The target was a DUF6566 domain-containing protein from Pseudomonadota: MASSLQVGKYLISPIIRTLGPDRWSAAVSIRSGRGSMTHDRVMRLQPVFGNRDDAARHATEHGLAWIDAAGAAPMPSLATP

The starting binder was a 116-residue nanobody: QVQLVESGGGLVRTGGSLRLSCAASGSVTSNYEFKWYRQAPGLQREWIATIYGRRKPVYASSVEGRFTGSRENEETVYLYLNNLEPEDTAVYYCEVVDLRTEESYWGQGTQVTVSS

Backbone model:
């Protein structure tokens, strides 16, 4: 069972599934938000992995990279009139 | 609208080293991540490394300690292949992924052949 990782407001949870002997698929859940306002994004990863640990590591790193991109993306300044 | 070109493959002896490069078109930014894969004849494509804009690279267990990735700039990454073995023989592919849209682009591949 792959461990979840808390990064600031985000909770990264790998979702790892066997496809048969030595074949594993991965997805990653990224949950964000505080209190009553939460958002959950699930991203399926394309590679088939030869072992569970590689699948989990890749899923976690993909989630971390997504968080970095979301935090670094230019956000329009919405000045309230 | 992103194009990728891999290069640096070739024939080397067991124990040898190569540097692969992946060059993307000029619309790639630090919000894009590069991934390296390889595919030997008759086998499925295998993920081997991910190179981020702002995080340390991550490697598959099969190559960890022998392969090192680096990012020269936003459009170009390298993969250093060290202590090569015959089982590393494959076509090596580069993928770039826009982390905001999840759109990805692939290169044509570069052949690496390791002789005994």
């Amino acid at each position: 069972m792959a461990s979840s990782l808390q990064v600031g407001k985000y909770l990264i949870s790998p979702i790892i599934r066997t496809l048969g002997p030595d074949r594993w698929s991965a997805a990653v859940s990224i949950r964000s938000g505080r209190g009553s306002m939460t958002h959950d994004r699930v991203m399926r990863l394309q590679p088939v992995f030869g072992n569970r640990d590689d699948a989990a590591r890749h899923a976690t790193e993909h989630g971390l990279a997504w968080i970095d991109a979301a935090g670094a993306a230019p956000m329009p300044s919405l000045a309230t009139p | 609208q992103v194009q990728l070109v891999e290069s640096g493959g070739g024939l080397v002896r067991t124990g040898g080293s190569l540097r692969l490069s992946c060059a993307a078109s000029g619309s790639v930014t630090s919000n894009y991540e590069f991934k390296w894969y390889r595919q030997a004849p008759g086998l499925q494509r295998e993920w081997i490394a991910t190179i981020y804009g702002r995080r340390k690279p991550v490697y598959a267990s099969s190559v960890e300690g022998r392969f090192t990735g680096s990012r020269e700039n936003e459009e170009t990454v390298y993969l250093y292949l060290n202590n090569l073995e015959p089982e590393d023989t494959a076509v090596y592919y580069c993928e770039v992924v826009d982390l905001r849209t999840e759109e990805s682009y692939w290169g044509q591949g570069t052949q690496v052949t390791v002789s005994s």

The site comprised a helical face of the target, from Asp54 to Ala69, with the neighbouring loop residues Pro47, Phe49 and Asn51 and the strand residue Met43. The binder's CDR loops lay mainly against the helix, while its framework residues Tyr37 and Trp47 covered target Pro47. Numbering is sequential along each chain and follows no antibody scheme. All structures and binding effects were computed rather than measured. Each step mutated the incumbent, the best binder so far, and was compared with it.

Step 1 combined Arg54Thr, Arg55Phe and Val58Leu in CDR2. Arg54 had grazed the target, Arg55 had formed a salt bridge with target Asp68, and Val58 had rested on target Arg57 and Glu61. Considered together, these mutations worsened predicted binding. No reliable pose emerged, although losing the salt bridge was a plausible cost.

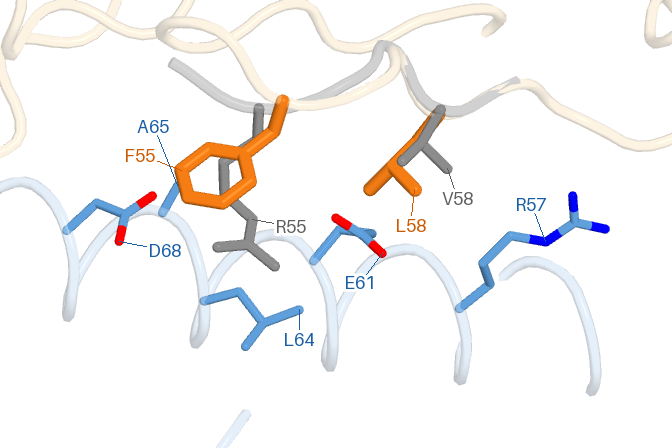
Arg55Phe and Val58Leu overlaid on the earlier pose, with old side chains gray, new ones orange, and target Arg57, Glu61, Leu64, Ala65 and Asp68 blue. Here and below, any dashes link polar atoms that lie close in one sampled model; the discussion ignores those that don't recur across predictions.

Step 2 introduced Arg100Phe in CDR3, where the arginine had no stable target contact. Modelling suggested that this mutation would probably improve binding, and it was carried forward. Phe100 lay against target Trp66, Ala69 and Ala70. Covering this nonpolar patch with an aromatic ring apparently outweighed the loss of packing by binder Asn31 and Glu102.

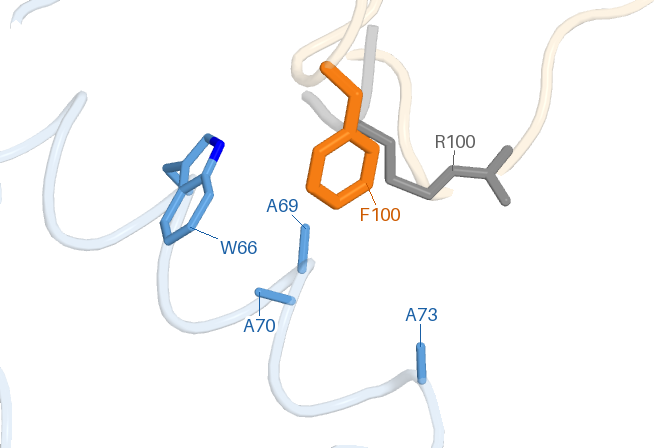
Arg100Phe beside target Trp66, Ala69, Ala70 and Ala73.

Step 3 paired Arg55Ala with Leu99Ile in CDR3. Arg55 now bridged target Glu61 and Asp68, and Leu99 touched target Ala65. The computed effect was to weaken binding greatly. The variant could not be placed confidently, but alanine could have supplied neither the charge nor the reach of arginine.

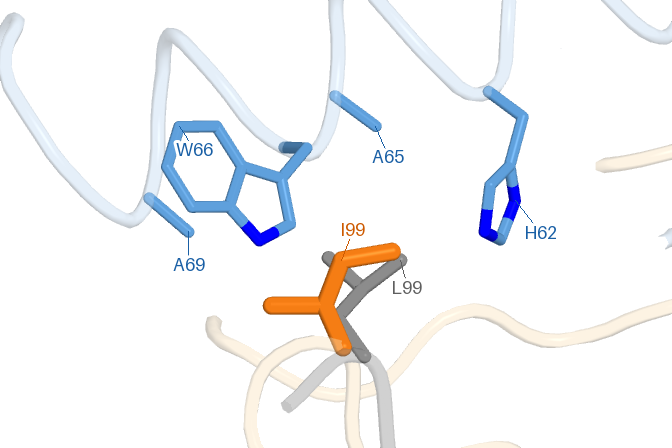
Leu99Ile beside target His62, Ala65, Trp66 and Ala69.

Step 4 made Lys56Met at a CDR2 position without a persistent target contact. The change was predicted to be affinity-neutral and was not kept. Methionine also stayed clear of the target, which probably explained the indifference.

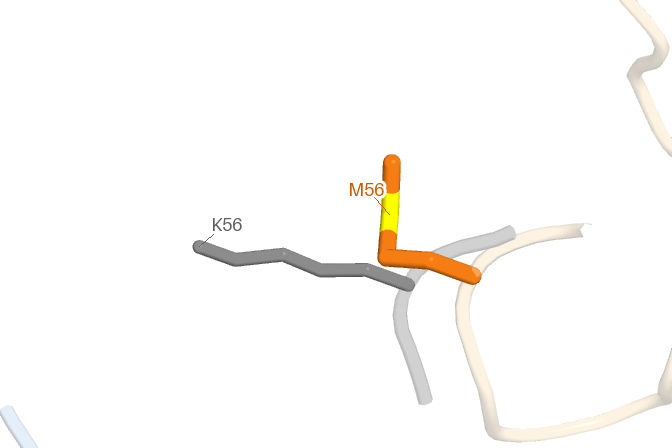
Lys56Met, with no target residue near enough to draw.

Step 5 combined Glu33Trp in CDR1 with Arg55His and Tyr59Ile in CDR2. Glu33 had brushed target His62 and Ala65, Arg55 had held its salt bridges, and the Tyr59 backbone had hydrogen-bonded to target Arg57. The variant showed reduced binding in the model. Trp33 met target His62 and Ile59 retained the backbone bond, but binder Leu99 left target Ala65. His55 still touched target Leu64 and Ala65 without forming salt bridges, suggesting that packing alone was insufficient there.

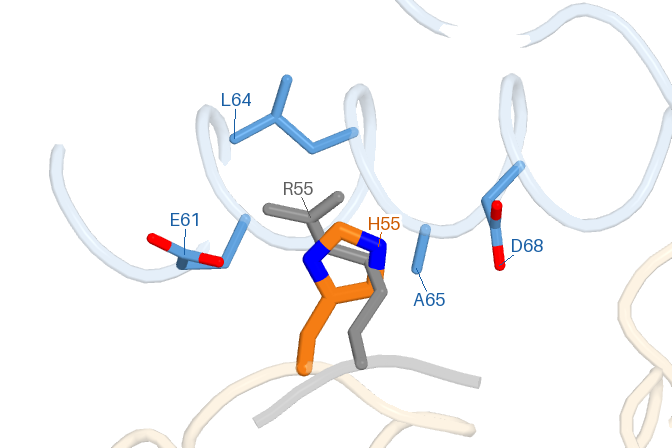
Arg55His beside target Glu61, Leu64, Ala65 and Asp68.

Step 6 joined Tyr52Gln and Arg55Lys in CDR2. Tyr52 had lain on target Glu61 and Ala65, which Arg55 also contacted. Against the incumbent, the variant ranked far lower for predicted binding and had no dependable pose. Keeping a positive charge was not enough, perhaps because the aromatic ring, arginine's broad guanidinium group or both were needed.

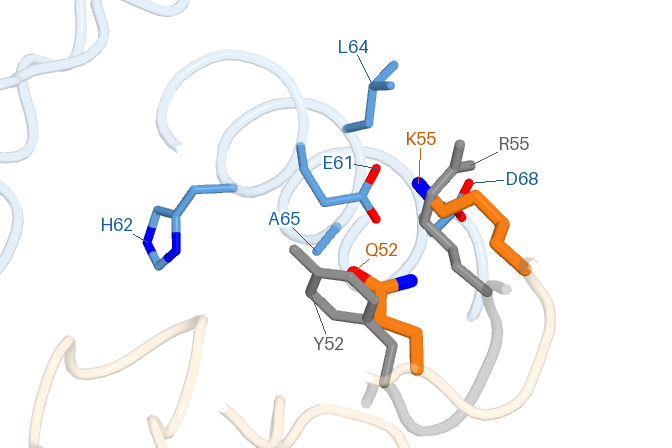
Arg55Lys and Tyr52Gln beside target Glu61, His62, Leu64, Ala65 and Asp68.

Step 7 made Glu33Leu and Arg55Tyr, replacing a light touch on target His62 and Ala65 and the bridges to target Glu61 and Asp68. Taken together, the pair greatly worsened modelled binding. The pose was unresolved, but a neutral tyrosine presumably suited the acidic pair poorly.

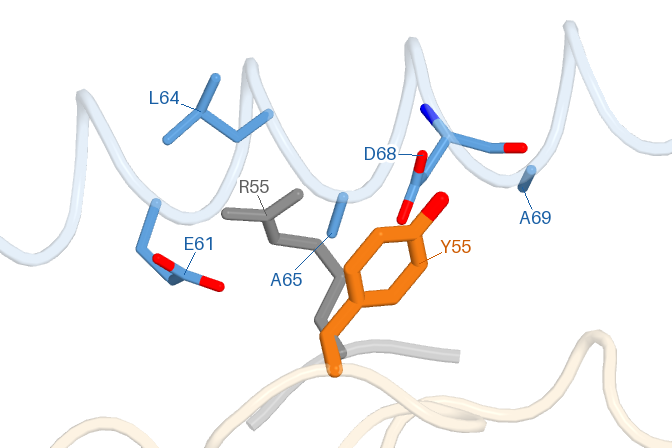
Arg55Tyr overlaid on the earlier pose, beside target Glu61, Leu64, Ala65 and Asp68.

Step 8 combined Tyr52Gly and Leu99Tyr, both at residues that had contacted target Ala65. The prediction was that binding would probably be compromised. Tyr99 reached target His62 and Ala65, and binder Lys35 and Glu102 gained polar contacts with target His62 and Arg41, respectively. Gly52 made no lasting contact, however, and the missing ring may have cost more than these additions returned.

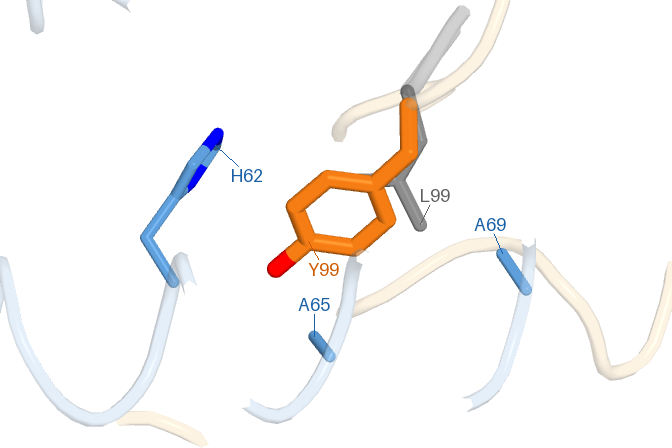
Leu99Tyr beside target His62, Ala65 and Ala69.

Step 9 paired Tyr52Phe with Val58Ile. Tyr52 had covered target Glu61 and Ala65, and Val58 had touched target Arg57 and Glu61. The predicted effect was to strengthen binding greatly, and both mutations entered the incumbent. Phe52 kept the same partners, Ile58 lay on target His58 and Glu61, and binder Glu102 regained target Met43. Removing a hydroxyl and adding a methyl group may have improved the nonpolar fit to the helix, though their contributions were not separated.

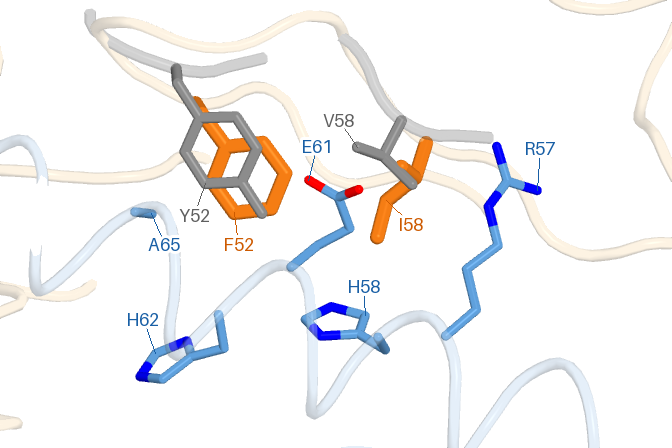
Tyr52Phe and Val58Ile beside target Arg57, His58, Glu61, His62 and Ala65.

Step 10 combined Phe52Leu, Arg54Ala and Arg55Gln. Phe52 had rested on target Glu61 and Ala65, Arg54 had touched target Asp68, and Arg55 had bridged both acids. The change was computed to be strongly affinity-reducing. No trustworthy pose was obtained, but the loss of a ring and of positive charge facing an acidic surface offered a likely explanation.

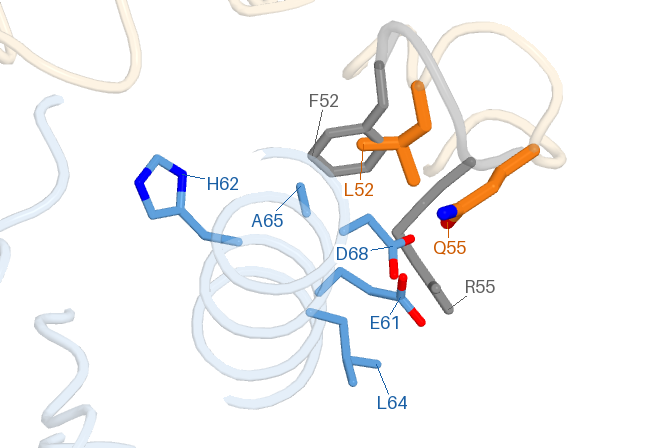
Arg55Gln and Phe52Leu overlaid on the earlier pose, beside target Glu61, His62, Leu64, Ala65 and Asp68.

Step 11 made Arg54Lys and Ile58Val. Arg54 had leaned on target Asp68, and Ile58 on target His58 and Glu61. The variant showed reduced predicted binding. Lys54 held no steady contact, and Val58 reached only target Glu61, so either shortened side chain could have been responsible.

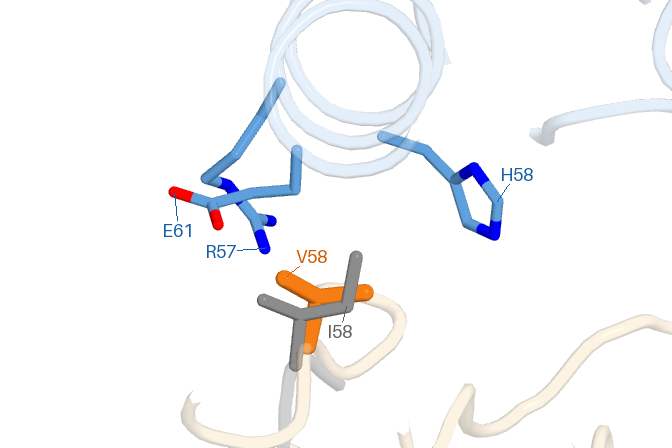
Ile58Val beside target Arg57, His58 and Glu61.

Step 12 introduced Ser104Asn in CDR3, where serine had no regular target partner. The variant ranked about level with the incumbent for computed binding and was not retained. Asn104 only skimmed target Gln46, apparently too lightly to matter.

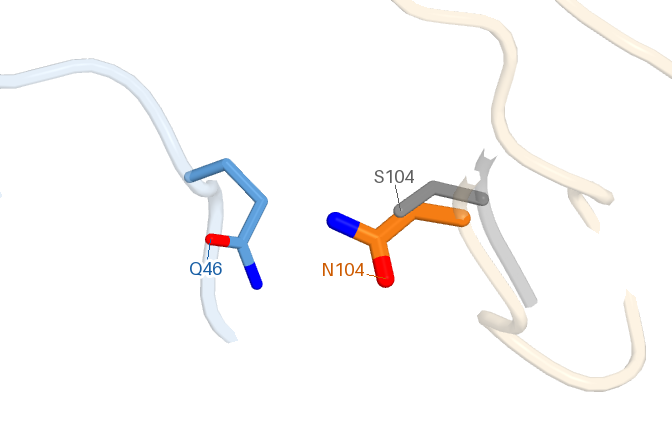
Ser104Asn beside target Gln46.

Step 13 combined Ile58Val, Tyr59Met and Phe100Tyr. Ile58 had contacted target His58 and Glu61, and Tyr59 had grazed target Asp54 and Arg57. Phe100 had covered target Trp66, Ala69, Ala70 and Pro76, with a backbone hydrogen bond to target Arg41. Considered as a set, the mutations worsened predicted binding. Val58 retained only target Glu61 and Tyr100 only target Ala69, while binder Leu99 and Glu102 lost their packing. The poorer nonpolar fit seemingly outweighed a Met59 backbone bond to target Arg57 and new contacts from binder Phe52 and Ser61.

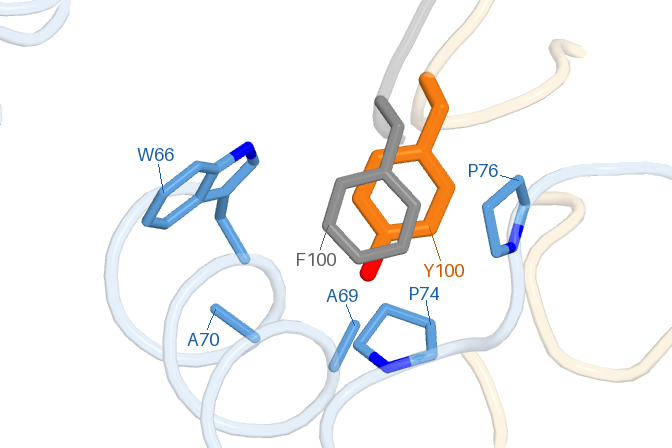
Phe100Tyr beside target Trp66, Ala69, Ala70, Pro74 and Pro76.

Step 14 paired Glu33Gln with Ile58Arg. Glu33 had hydrogen-bonded to target His62, and Ile58 had sat against target His58 and Glu61. The model indicated that binding would probably be severely compromised. Gln33 touched target Ala65 instead, and binder Lys35 replaced binder Thr50 on target His58. Arg58 gained a salt bridge to target Glu61 while binder Arg55 lost its own, suggesting that the arginines competed for that carboxylate.

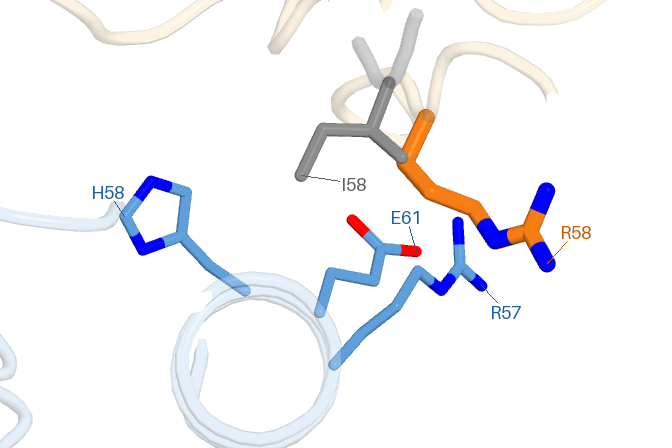
Ile58Arg beside target Arg57, His58 and Glu61.

Step 15 made Val97Thr, Glu102Met and Ser104Asn in CDR3. Of the old residues, only Glu102 had a steady partner, target Met43. The modelled effect was to strengthen binding, and all three were carried forward. Met102 spanned target Met43 and His62, Asn104 hydrogen-bonded to target Gln46, and Thr97 made no stable contact. Because Ser104Asn alone had been neutral, methionine's flexible nonpolar chain was a plausible contributor, although the mutations may have acted together.

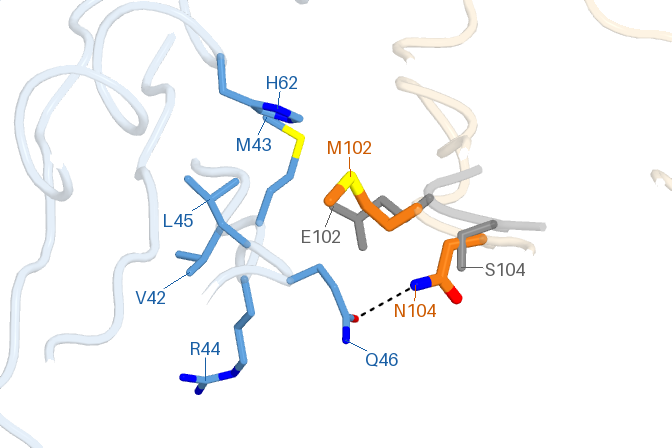
Glu102Met and Ser104Asn beside target Val42 through Gln46 and His62.

Step 16 combined Thr50Tyr and Arg55Ile in CDR2. Thr50 had hydrogen-bonded to target His58, and Arg55 had bridged target Glu61 and Asp68. The change was predicted to be strongly affinity-reducing. The binder shifted, placing Tyr50 at target Gln46, Pro47 and His62, and Ile55 at target Glu61 and His62. Binder framework residues Tyr37 and Gln44 lost target Pro47 and Arg23, respectively. Added bulk, missing salt bridges or both probably displaced it.

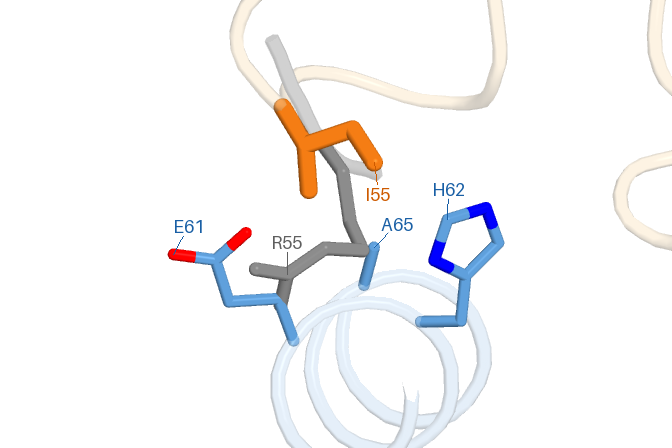
Arg55Ile, with the old binder overlaid on the new pose, beside target Glu61, His62 and Ala65.

Step 17 introduced Gly53Ser in CDR2, where glycine had no consistent target contact. The variant showed essentially unchanged predicted binding and was set aside. Serine found no partner either, and its small side chain appeared to be tolerated.

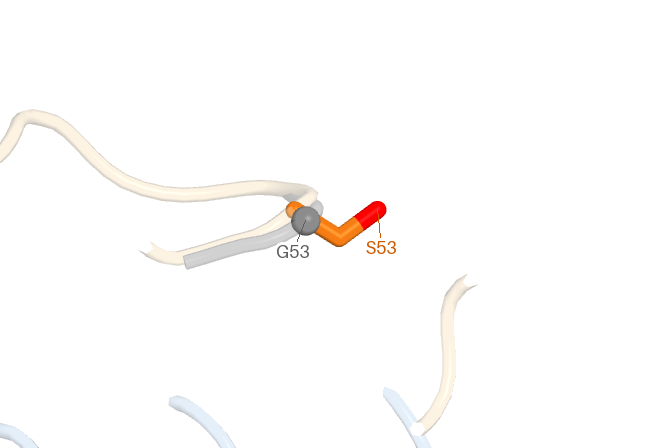
Gly53Ser, with no target residue within drawing range.

Step 18 made Thr29Asn at a CDR1 position that had not steadily engaged the target. Compared with the incumbent, it ranked about equally for modelled binding and was not adopted. Asn29 likewise remained unengaged, consistent with a position outside the interface.

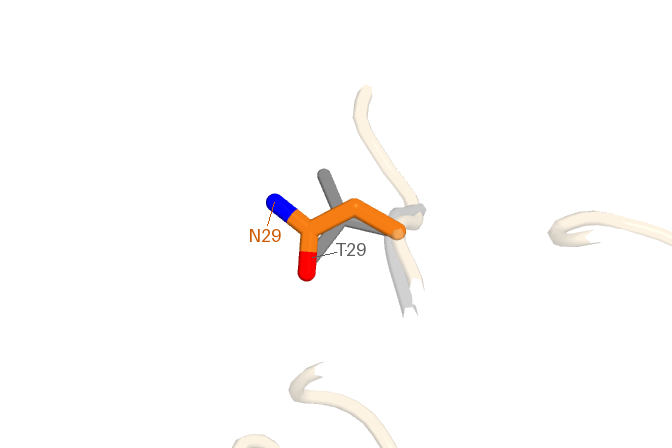
Thr29Asn, with no target residue close enough to show.

Step 19 introduced Lys35Thr in CDR1, where lysine had rested on target Pro47. This mutation left predicted binding about the same, and the incumbent stood. Thr35 only brushed target Pro47, and binder Asn104 lost its hydrogen bond to target Gln46, suggesting that neither contact contributed much.

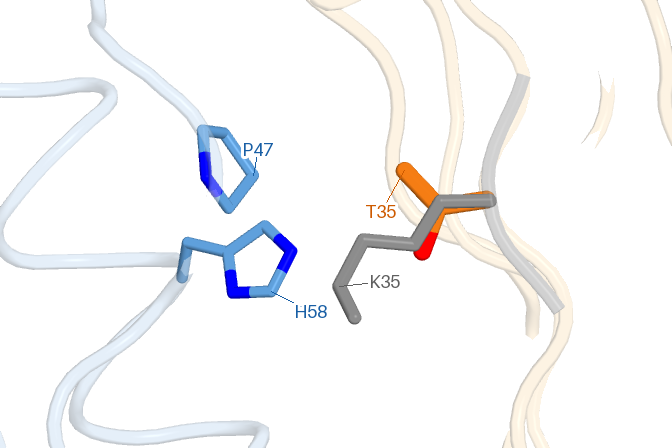
Lys35Thr beside target Pro47 and His58.

The best design was that of step 15, carrying Tyr52Phe, Val58Ile, Val97Thr, Arg100Phe, Glu102Met and Ser104Asn. It ranked far above the start for predicted binding, and its interface was modelled with confidence.

Its sequence was: QVQLVESGGGLVRTGGSLRLSCAASGSVTSNYEFKWYRQAPGLQREWIATIFGRRKPIYASSVEGRFTGSRENEETVYLYLNNLEPEDTAVYYCEVTDLFTMENYWGQGTQVTVSS

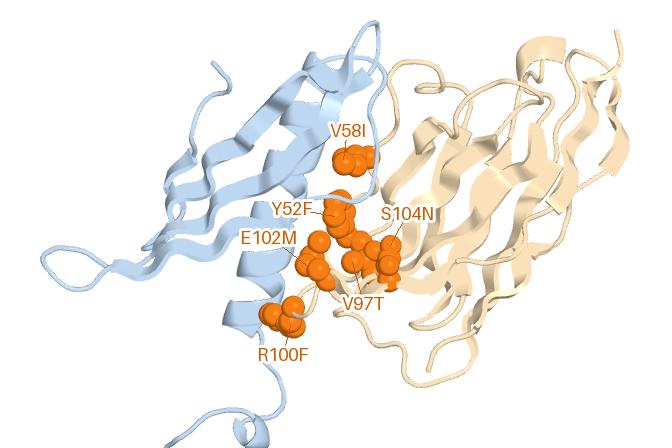
The final complex, with the target pale blue, the binder pale orange and side chains differing from the start as orange spheres.

Overall, the predictions favored nonpolar packing along the target helix, anchored by binder Arg55 between target Glu61 and Asp68. The preferred binder had Phe52 over target Glu61 and Ala65, Ile58 against target His58 and Glu61, Phe100 on the patch around target Trp66, and Met102 reaching target Met43 and His62. Of these, only Phe100 was tested alone. Binder Glu33 and Thr50 supplied hydrogen bonds to the target histidines, Leu99 covered target Ala65, and the unmutated framework aromatics Tyr37 and Trp47 held target Pro47.

The predictions disfavored every variant that replaced binder Arg55, even with lysine. They also disfavored variants with a nonaromatic residue at binder position 52, arginine or a return to valine at 58, or tyrosine at 50 or 100, although each came with other mutations. Single changes at binder positions 29, 35, 53, 56 and 104 made little difference. New contacts elsewhere did not rescue variants that gave up the central salt bridges or the close packing on the helix.